# A nanobody against a Marinobacterium nucleotidyltransferase domain

The target is a polymerase beta nucleotidyltransferase domain-containing protein from Marinobacterium nitratireducens.

Target sequence: MSDQDRLLERIEQLAQKNDNITVLWLYGSRAKGTAQPESDYDLAVAFRRFPDDAWDRRLQPELLALEWADELGMPTSRLSVADINHIPLTLAHSIIRDGKVLLANDRLRLAREENRITSMWELDHEYHKRQFGDV

Starting nanobody, numbered sequentially along the chain: QVKLEESGGGLVQAGRSLRLSCAASEHIFSSNYAGWFRQAPGKERESVAVIKVKSDSTSYADSVKGRFTISRDNAKKTLYLQMNSLKPEDTAVYYCAAIWVDPRISTSWGQGTQVTVSS

All structures and binding effects here are inferred by computation, and none is measured.

## CDR2 and the neighbouring loops

Per the model, T58L with T107S probably does not alter affinity for the target. In CDR2, T58 only grazes target L66 and T76, and leucine finds no lasting contact. In CDR3, S107 keeps threonine's hydrogen bonds to target D56, suggesting that the hydroxyl and backbone suffice without the methyl group. The starting design remains the incumbent, the best so far.

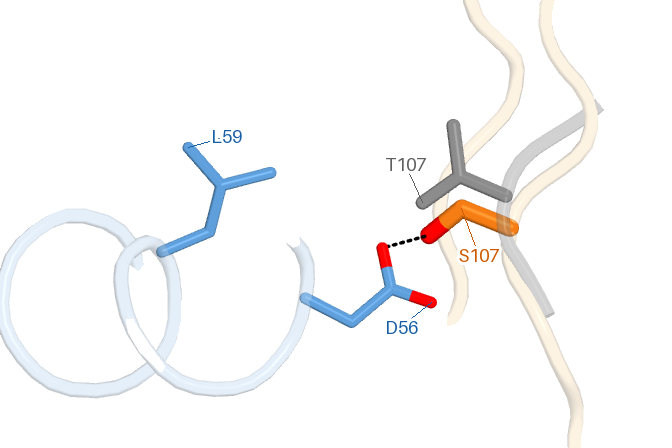
T107S beside target D56 and L59, with the old side chain in gray, the new one in orange and target residues in blue. Only one of the repeated predictions is pictured each time, with dashes for its possible hydrogen bonds; the text goes by what most predictions agree on, which may be fewer bonds.

The S57G and T58P mutant is predicted to bind less avidly than the incumbent. Binder S57 rests against target D70 and hydrogen-bonds to it, whereas the mutant cannot be placed reliably on the target. Glycine removes that hydroxyl and proline constrains the backbone, so either might disturb CDR2. Neither is kept.

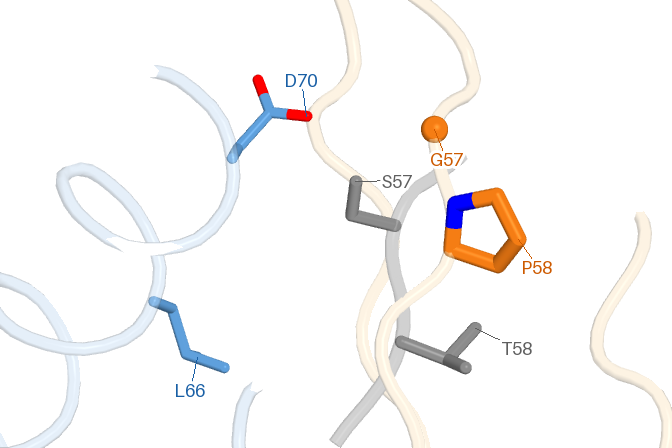
S57G and T58P with target L66 and D70.

Grafting Y33V and S55K onto the incumbent is predicted to loosen its grip. In CDR1, Y33 lies against target L63 and L66 and hydrogen-bonds to E67 and the L63 backbone, while binder S55 hydrogen-bonds to target D70. The mutant's binding geometry is uncertain. Valine may be too short to cover the leucines, but its effect cannot be separated from the lysine's, and both are dropped.

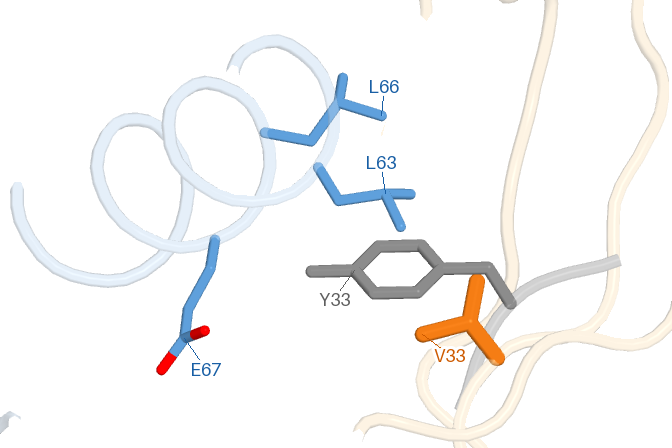
Y33V with target L63, L66 and E67.

The S57Y and S59F mutant looks, in the model, like neither a better nor a worse binder. Binder Y57 trades serine's hydrogen bond to target D70 for bonds to the M74 and T76 backbone, and lies across A69, D70 and T76. Binder F59 keeps the contact with target L66 and adds T76. CDR2 seems to have room for these rings, but a longer reach brings no evident benefit, so the incumbent stands.

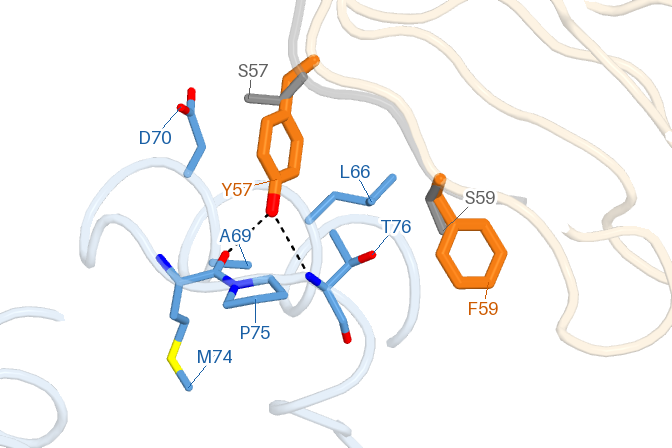
S57Y and S59F with target L66, A69, D70, M74, P75 and T76.

S30G in CDR1 and V53T in CDR2 together leave predicted binding as it is. Neither position holds a lasting contact with the target before or after, which fits the outcome. The replacements are not retained.

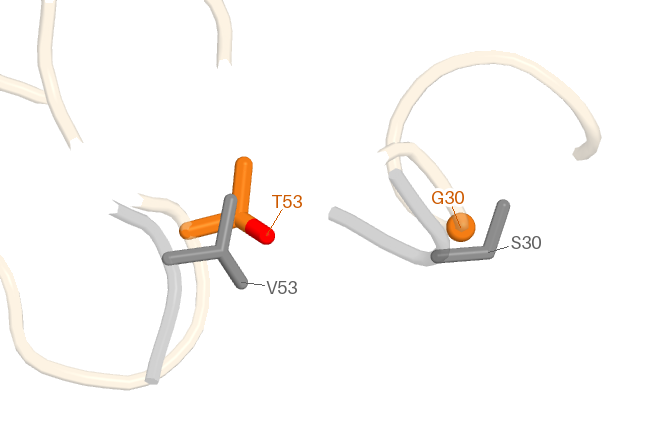
S30G and V53T, with no target residue near enough to draw.

## CDR3 and the residues facing the target's leucines

Per the model, D102Y in CDR3 probably boosts affinity by a large margin. Neither aspartate nor tyrosine makes steady contact with the target, so direct contacts do not explain the gain. Elsewhere, binder R104 forms a salt bridge with target D52, binder I105 reaches target P51, and binder S59 meets target T76. Tyrosine may favor a better-fitting loop shape, or removing a negative charge may help near an acidic surface. This mutant becomes the incumbent.

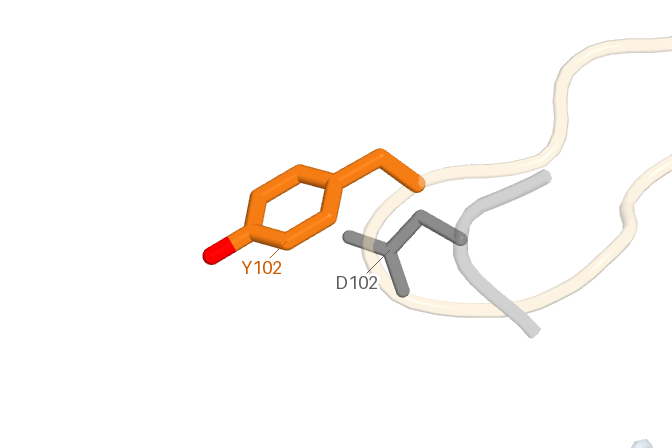
D102Y, with no target residue near enough to draw.

The V50I and K52T mutant is expected to bind about as well as the incumbent. Binder I50 touches target L66 just as valine does. Threonine at 52 gives up lysine's salt bridges to target E67 and D70, and binder Y33 loses its hydrogen bond to E67. These polar links may be worth little once the cost of shedding water is paid, or isoleucine may compensate. The pair is not adopted.

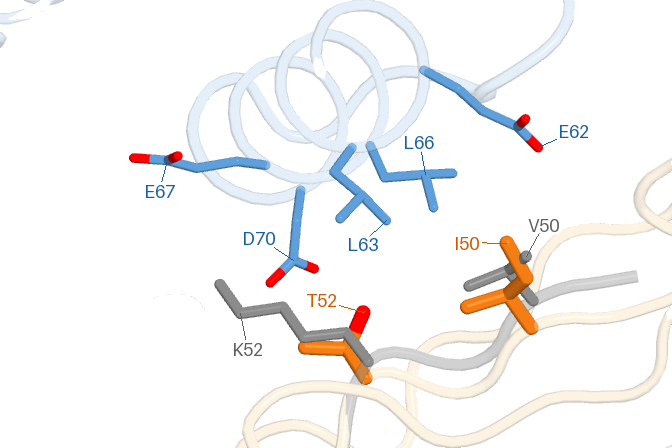
V50I and K52T with target E62, L63, L66, E67 and D70.

Grafting I105V onto the incumbent leaves its modelled grip unchanged. Valine still sits against target D56, L59, Q60 and L63, but lacks isoleucine's contact with P51. The salt bridge from binder R104 to target D52 also goes. Both appeared with D102Y, so their loss here suggests that neither is essential to that gain. I105 stays.

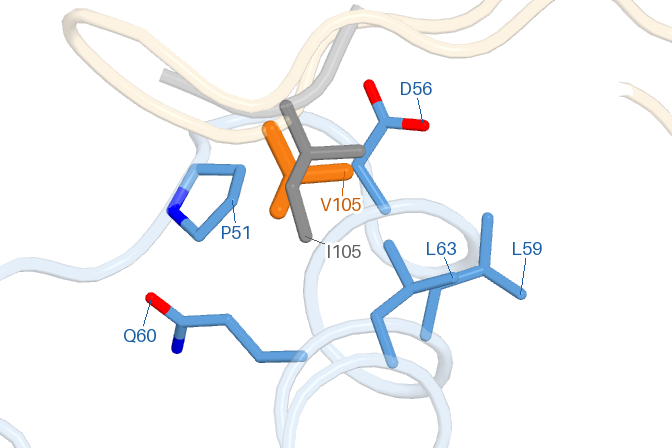
I105V with target P51, D56, L59, Q60 and L63.

The Y33K and V50Q mutant looks like a far worse binder in the prediction. Binder Y33 covers target L63 and L66 and bonds to E67, and binder V50 also meets L66. With both replaced, the model finds no dependable way to seat the nanobody. A charge and an amide are plausibly poor partners for this leucine patch, though their shares of the loss are unknown. Both are discarded.

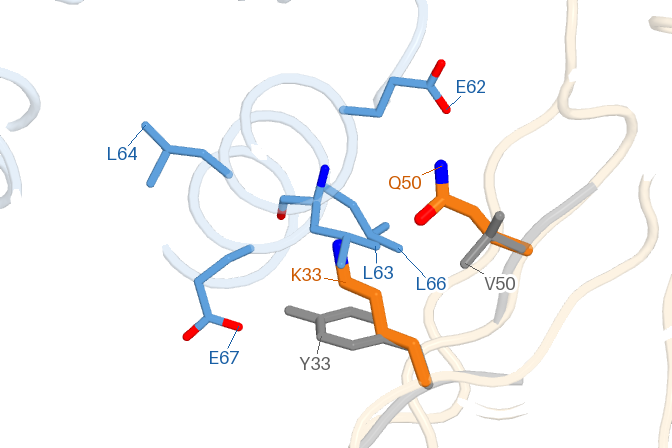
Y33K and V50Q, with the mutant laid onto the earlier design's pose, beside target E62, L63, L64, L66 and E67.

## The D70 end of the helix and the CDR3 loop

S57R in CDR2 and I99L in CDR3 together weaken predicted binding. In place of serine's hydrogen bond, R57 forms a salt bridge with target D70, and it also touches A69 and bonds to the M74 backbone. Binder L99 settles against target L59, which isoleucine only brushes, while binder S59 loses target T76. These mostly favorable-looking changes do not explain the decline, and the incumbent is retained.

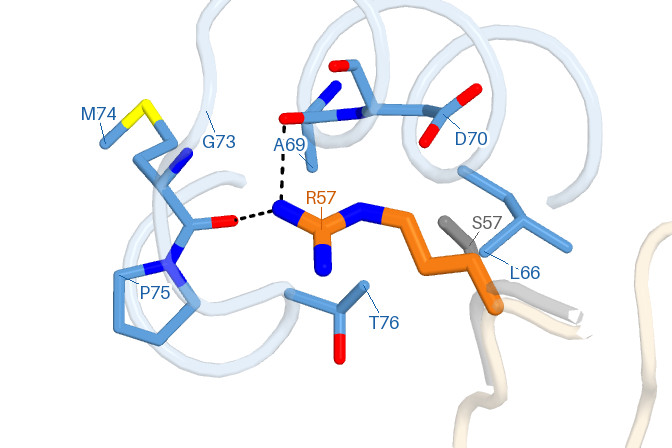
S57R with target L66, A69, D70, G73, M74, P75 and T76.

Per the model, S57I with R104T probably raises affinity. Binder I57 gives up the hydrogen bond to target D70 but nestles among L66, D70 and T76. Binder T104 loses arginine's salt bridge to target D52 and only skims P51. Added nonpolar contact at 57 is a plausible cause, although neither replacement is tested alone. Both join Y102 in the new incumbent.

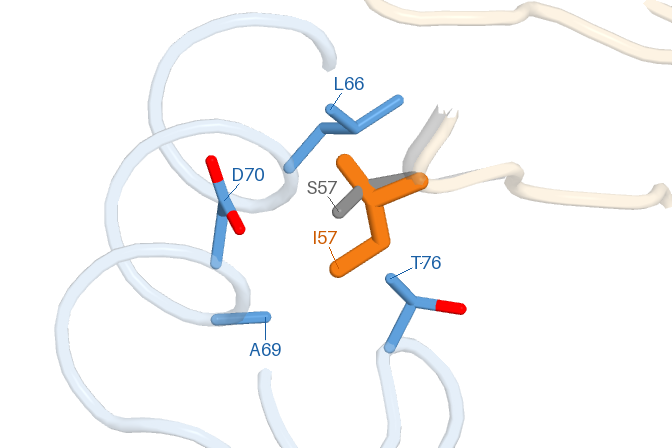
S57I with target L66, A69, D70 and T76.

The K52H and S59N mutant is predicted to bind far less avidly than the incumbent. Histidine loses binder K52's salt bridges to target E67 and D70 and its contact with L66, while N59 touches L66 as serine does. Binder Y33 and S55 lose their hydrogen bonds to the same acids, and binder I57 leaves target T76. Since the earlier K52T mutant lost the salt bridges without a predicted penalty, wider disruption of this patch is the likelier explanation. Neither replacement is kept.

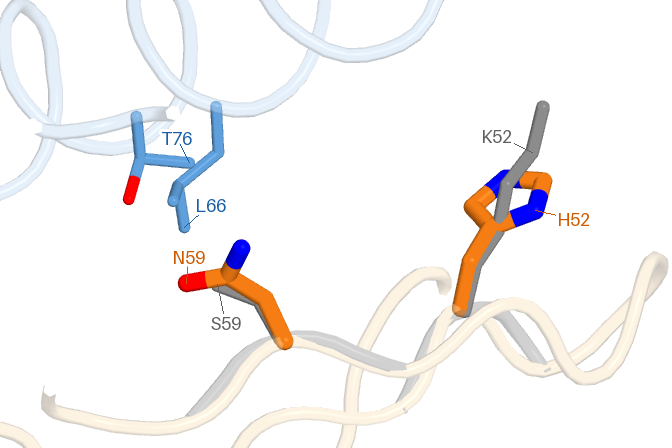
S59N and K52H, with the old binder laid onto the new pose, beside target L66 and T76.

Grafting the reversion Y102D onto the incumbent is predicted to loosen its grip sharply. Again, neither residue at 102 holds a steady target contact, yet binder I105 comes away from target D56, L59 and Q60. Single replacements in both directions now favor tyrosine over aspartate, perhaps because it helps CDR3 present I105. Y102 stays.

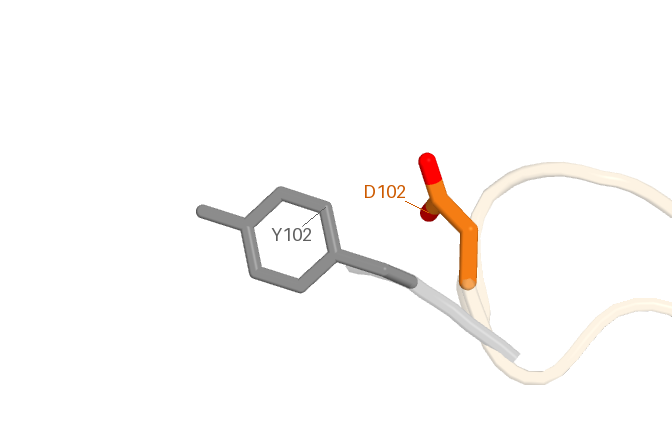
Y102D, with no target residue near enough to draw.

I105V, now alongside I57 and T104, looks like neither a gain nor a loss in predicted binding. Valine again keeps target D56, L59, Q60 and L63 and gives up P51. Binder P103 gains a backbone hydrogen bond to target R49, and binder T104 meets target R49 and F50, while binder T58 loses its backbone bond to target T76. Either branched side chain appears adequate, and the incumbent keeps isoleucine.

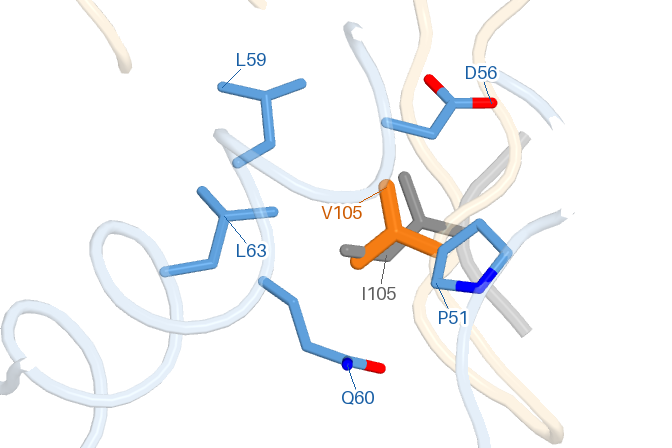
I105V with target P51, D56, L59, Q60 and L63.

## CDR1 and CDR2 along the L63 to T76 stretch

S55Y with I57W in CDR2 greatly weakens predicted binding. Binder Y55 loses serine's hydrogen bond to target D70 and finds no stable substitute. Binder W57 still touches D70 but abandons target L66 and T76, and the backbone bond from binder T58 to T76 disappears. Tyrosine was accommodated at 57 earlier, so the trouble may be tryptophan's particular shape, the change at 55, or both. The pair is dropped.

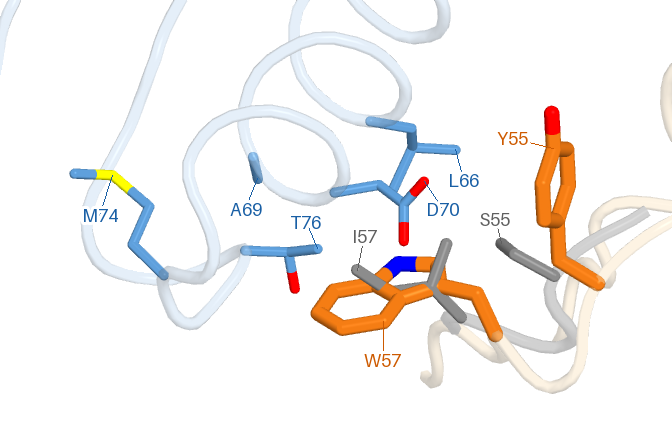
I57W and S55Y with target L66, A69, D70, M74 and T76.

Per the model, I28A with I57K probably boosts affinity. Position 28 in CDR1 has no lasting target contact with either residue. Binder K57 preserves isoleucine's contacts with target L66, D70 and T76, adds A69 and hydrogen-bonds to the M74 backbone. Its hydrocarbon stem plausibly supplies the nonpolar fit while its tip reaches a polar partner. Tyrosine and arginine also bonded to M74 in mutants that did not improve, so that bond is no guarantee, and A28 may contribute. This mutant becomes the incumbent.

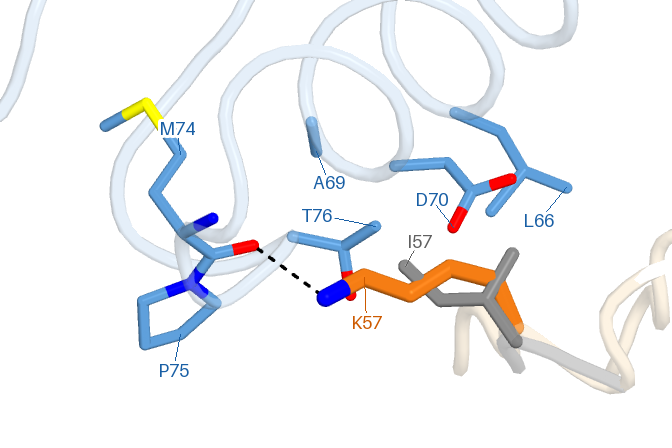
I57K with target L66, A69, D70, M74, P75 and T76.

The Y33F mutant is expected to bind about as well as the incumbent. Phenylalanine loses the hydrogen bond to target E67 but still covers L63 and L66, and binder K52 gains close contact with target D70. The hydroxyl therefore seems dispensable when the ring remains. The incumbent keeps Y33.

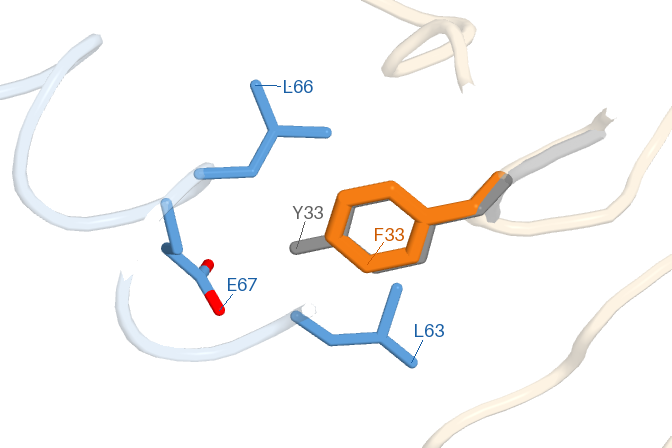
Y33F with target L63, L66 and E67.

## The whole interface

The best design carries I28A, S57K, D102Y and R104T relative to the start. It is predicted to bind far better than the starting nanobody, with a confidently modelled interface.

Final sequence: QVKLEESGGGLVQAGRSLRLSCAASEHAFSSNYAGWFRQAPGKERESVAVIKVKSDKTSYADSVKGRFTISRDNAKKTLYLQMNSLKPEDTAVYYCAAIWVYPTISTSWGQGTQVTVSS

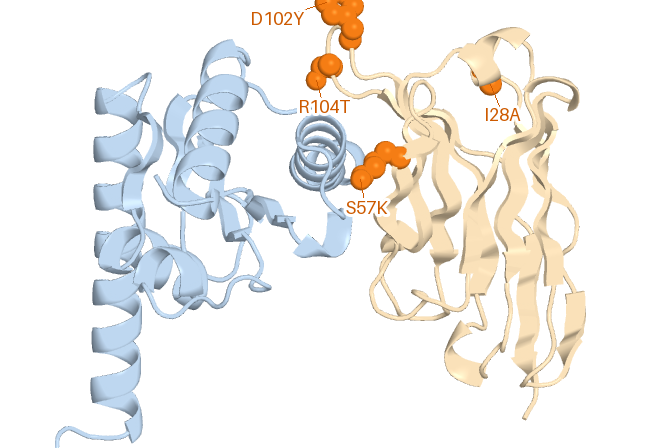
The final complex, with the target in pale blue, the binder in pale orange and side chains that differ from the start as orange spheres.

The predictions favor nonpolar cover for target L59, L63 and L66. On the binder, that means an aromatic ring at 33, valine or perhaps isoleucine at 50, and isoleucine or valine at 105. Binder F37 and I99 also meet target L59, and framework E44 and R45 flank target W55, with E44 forming a salt bridge to target R58.

The clearest preference is for tyrosine over aspartate at binder position 102, despite its lack of direct contact. At 57, the favored designs carry lysine or isoleucine, each spanning target L66, D70 and T76. Around the edges, binder K52 pairs with target E67 and D70, and small hydroxyl-bearing residues suit 55 and 107, facing target D70 and D56 respectively. The salt bridges from 52 appear expendable in at least one setting.

The predictions disfavor aspartate at 102 and, on the evidence of paired replacements only, polar side chains at 33 and 50, valine at 33, large residues at 55, tryptophan at 57, glycine with proline at 57 and 58, H52 with N59, and R57 with L99. Extra salt bridges and hydrogen bonds alone are a poor guide to predicted affinity for this target.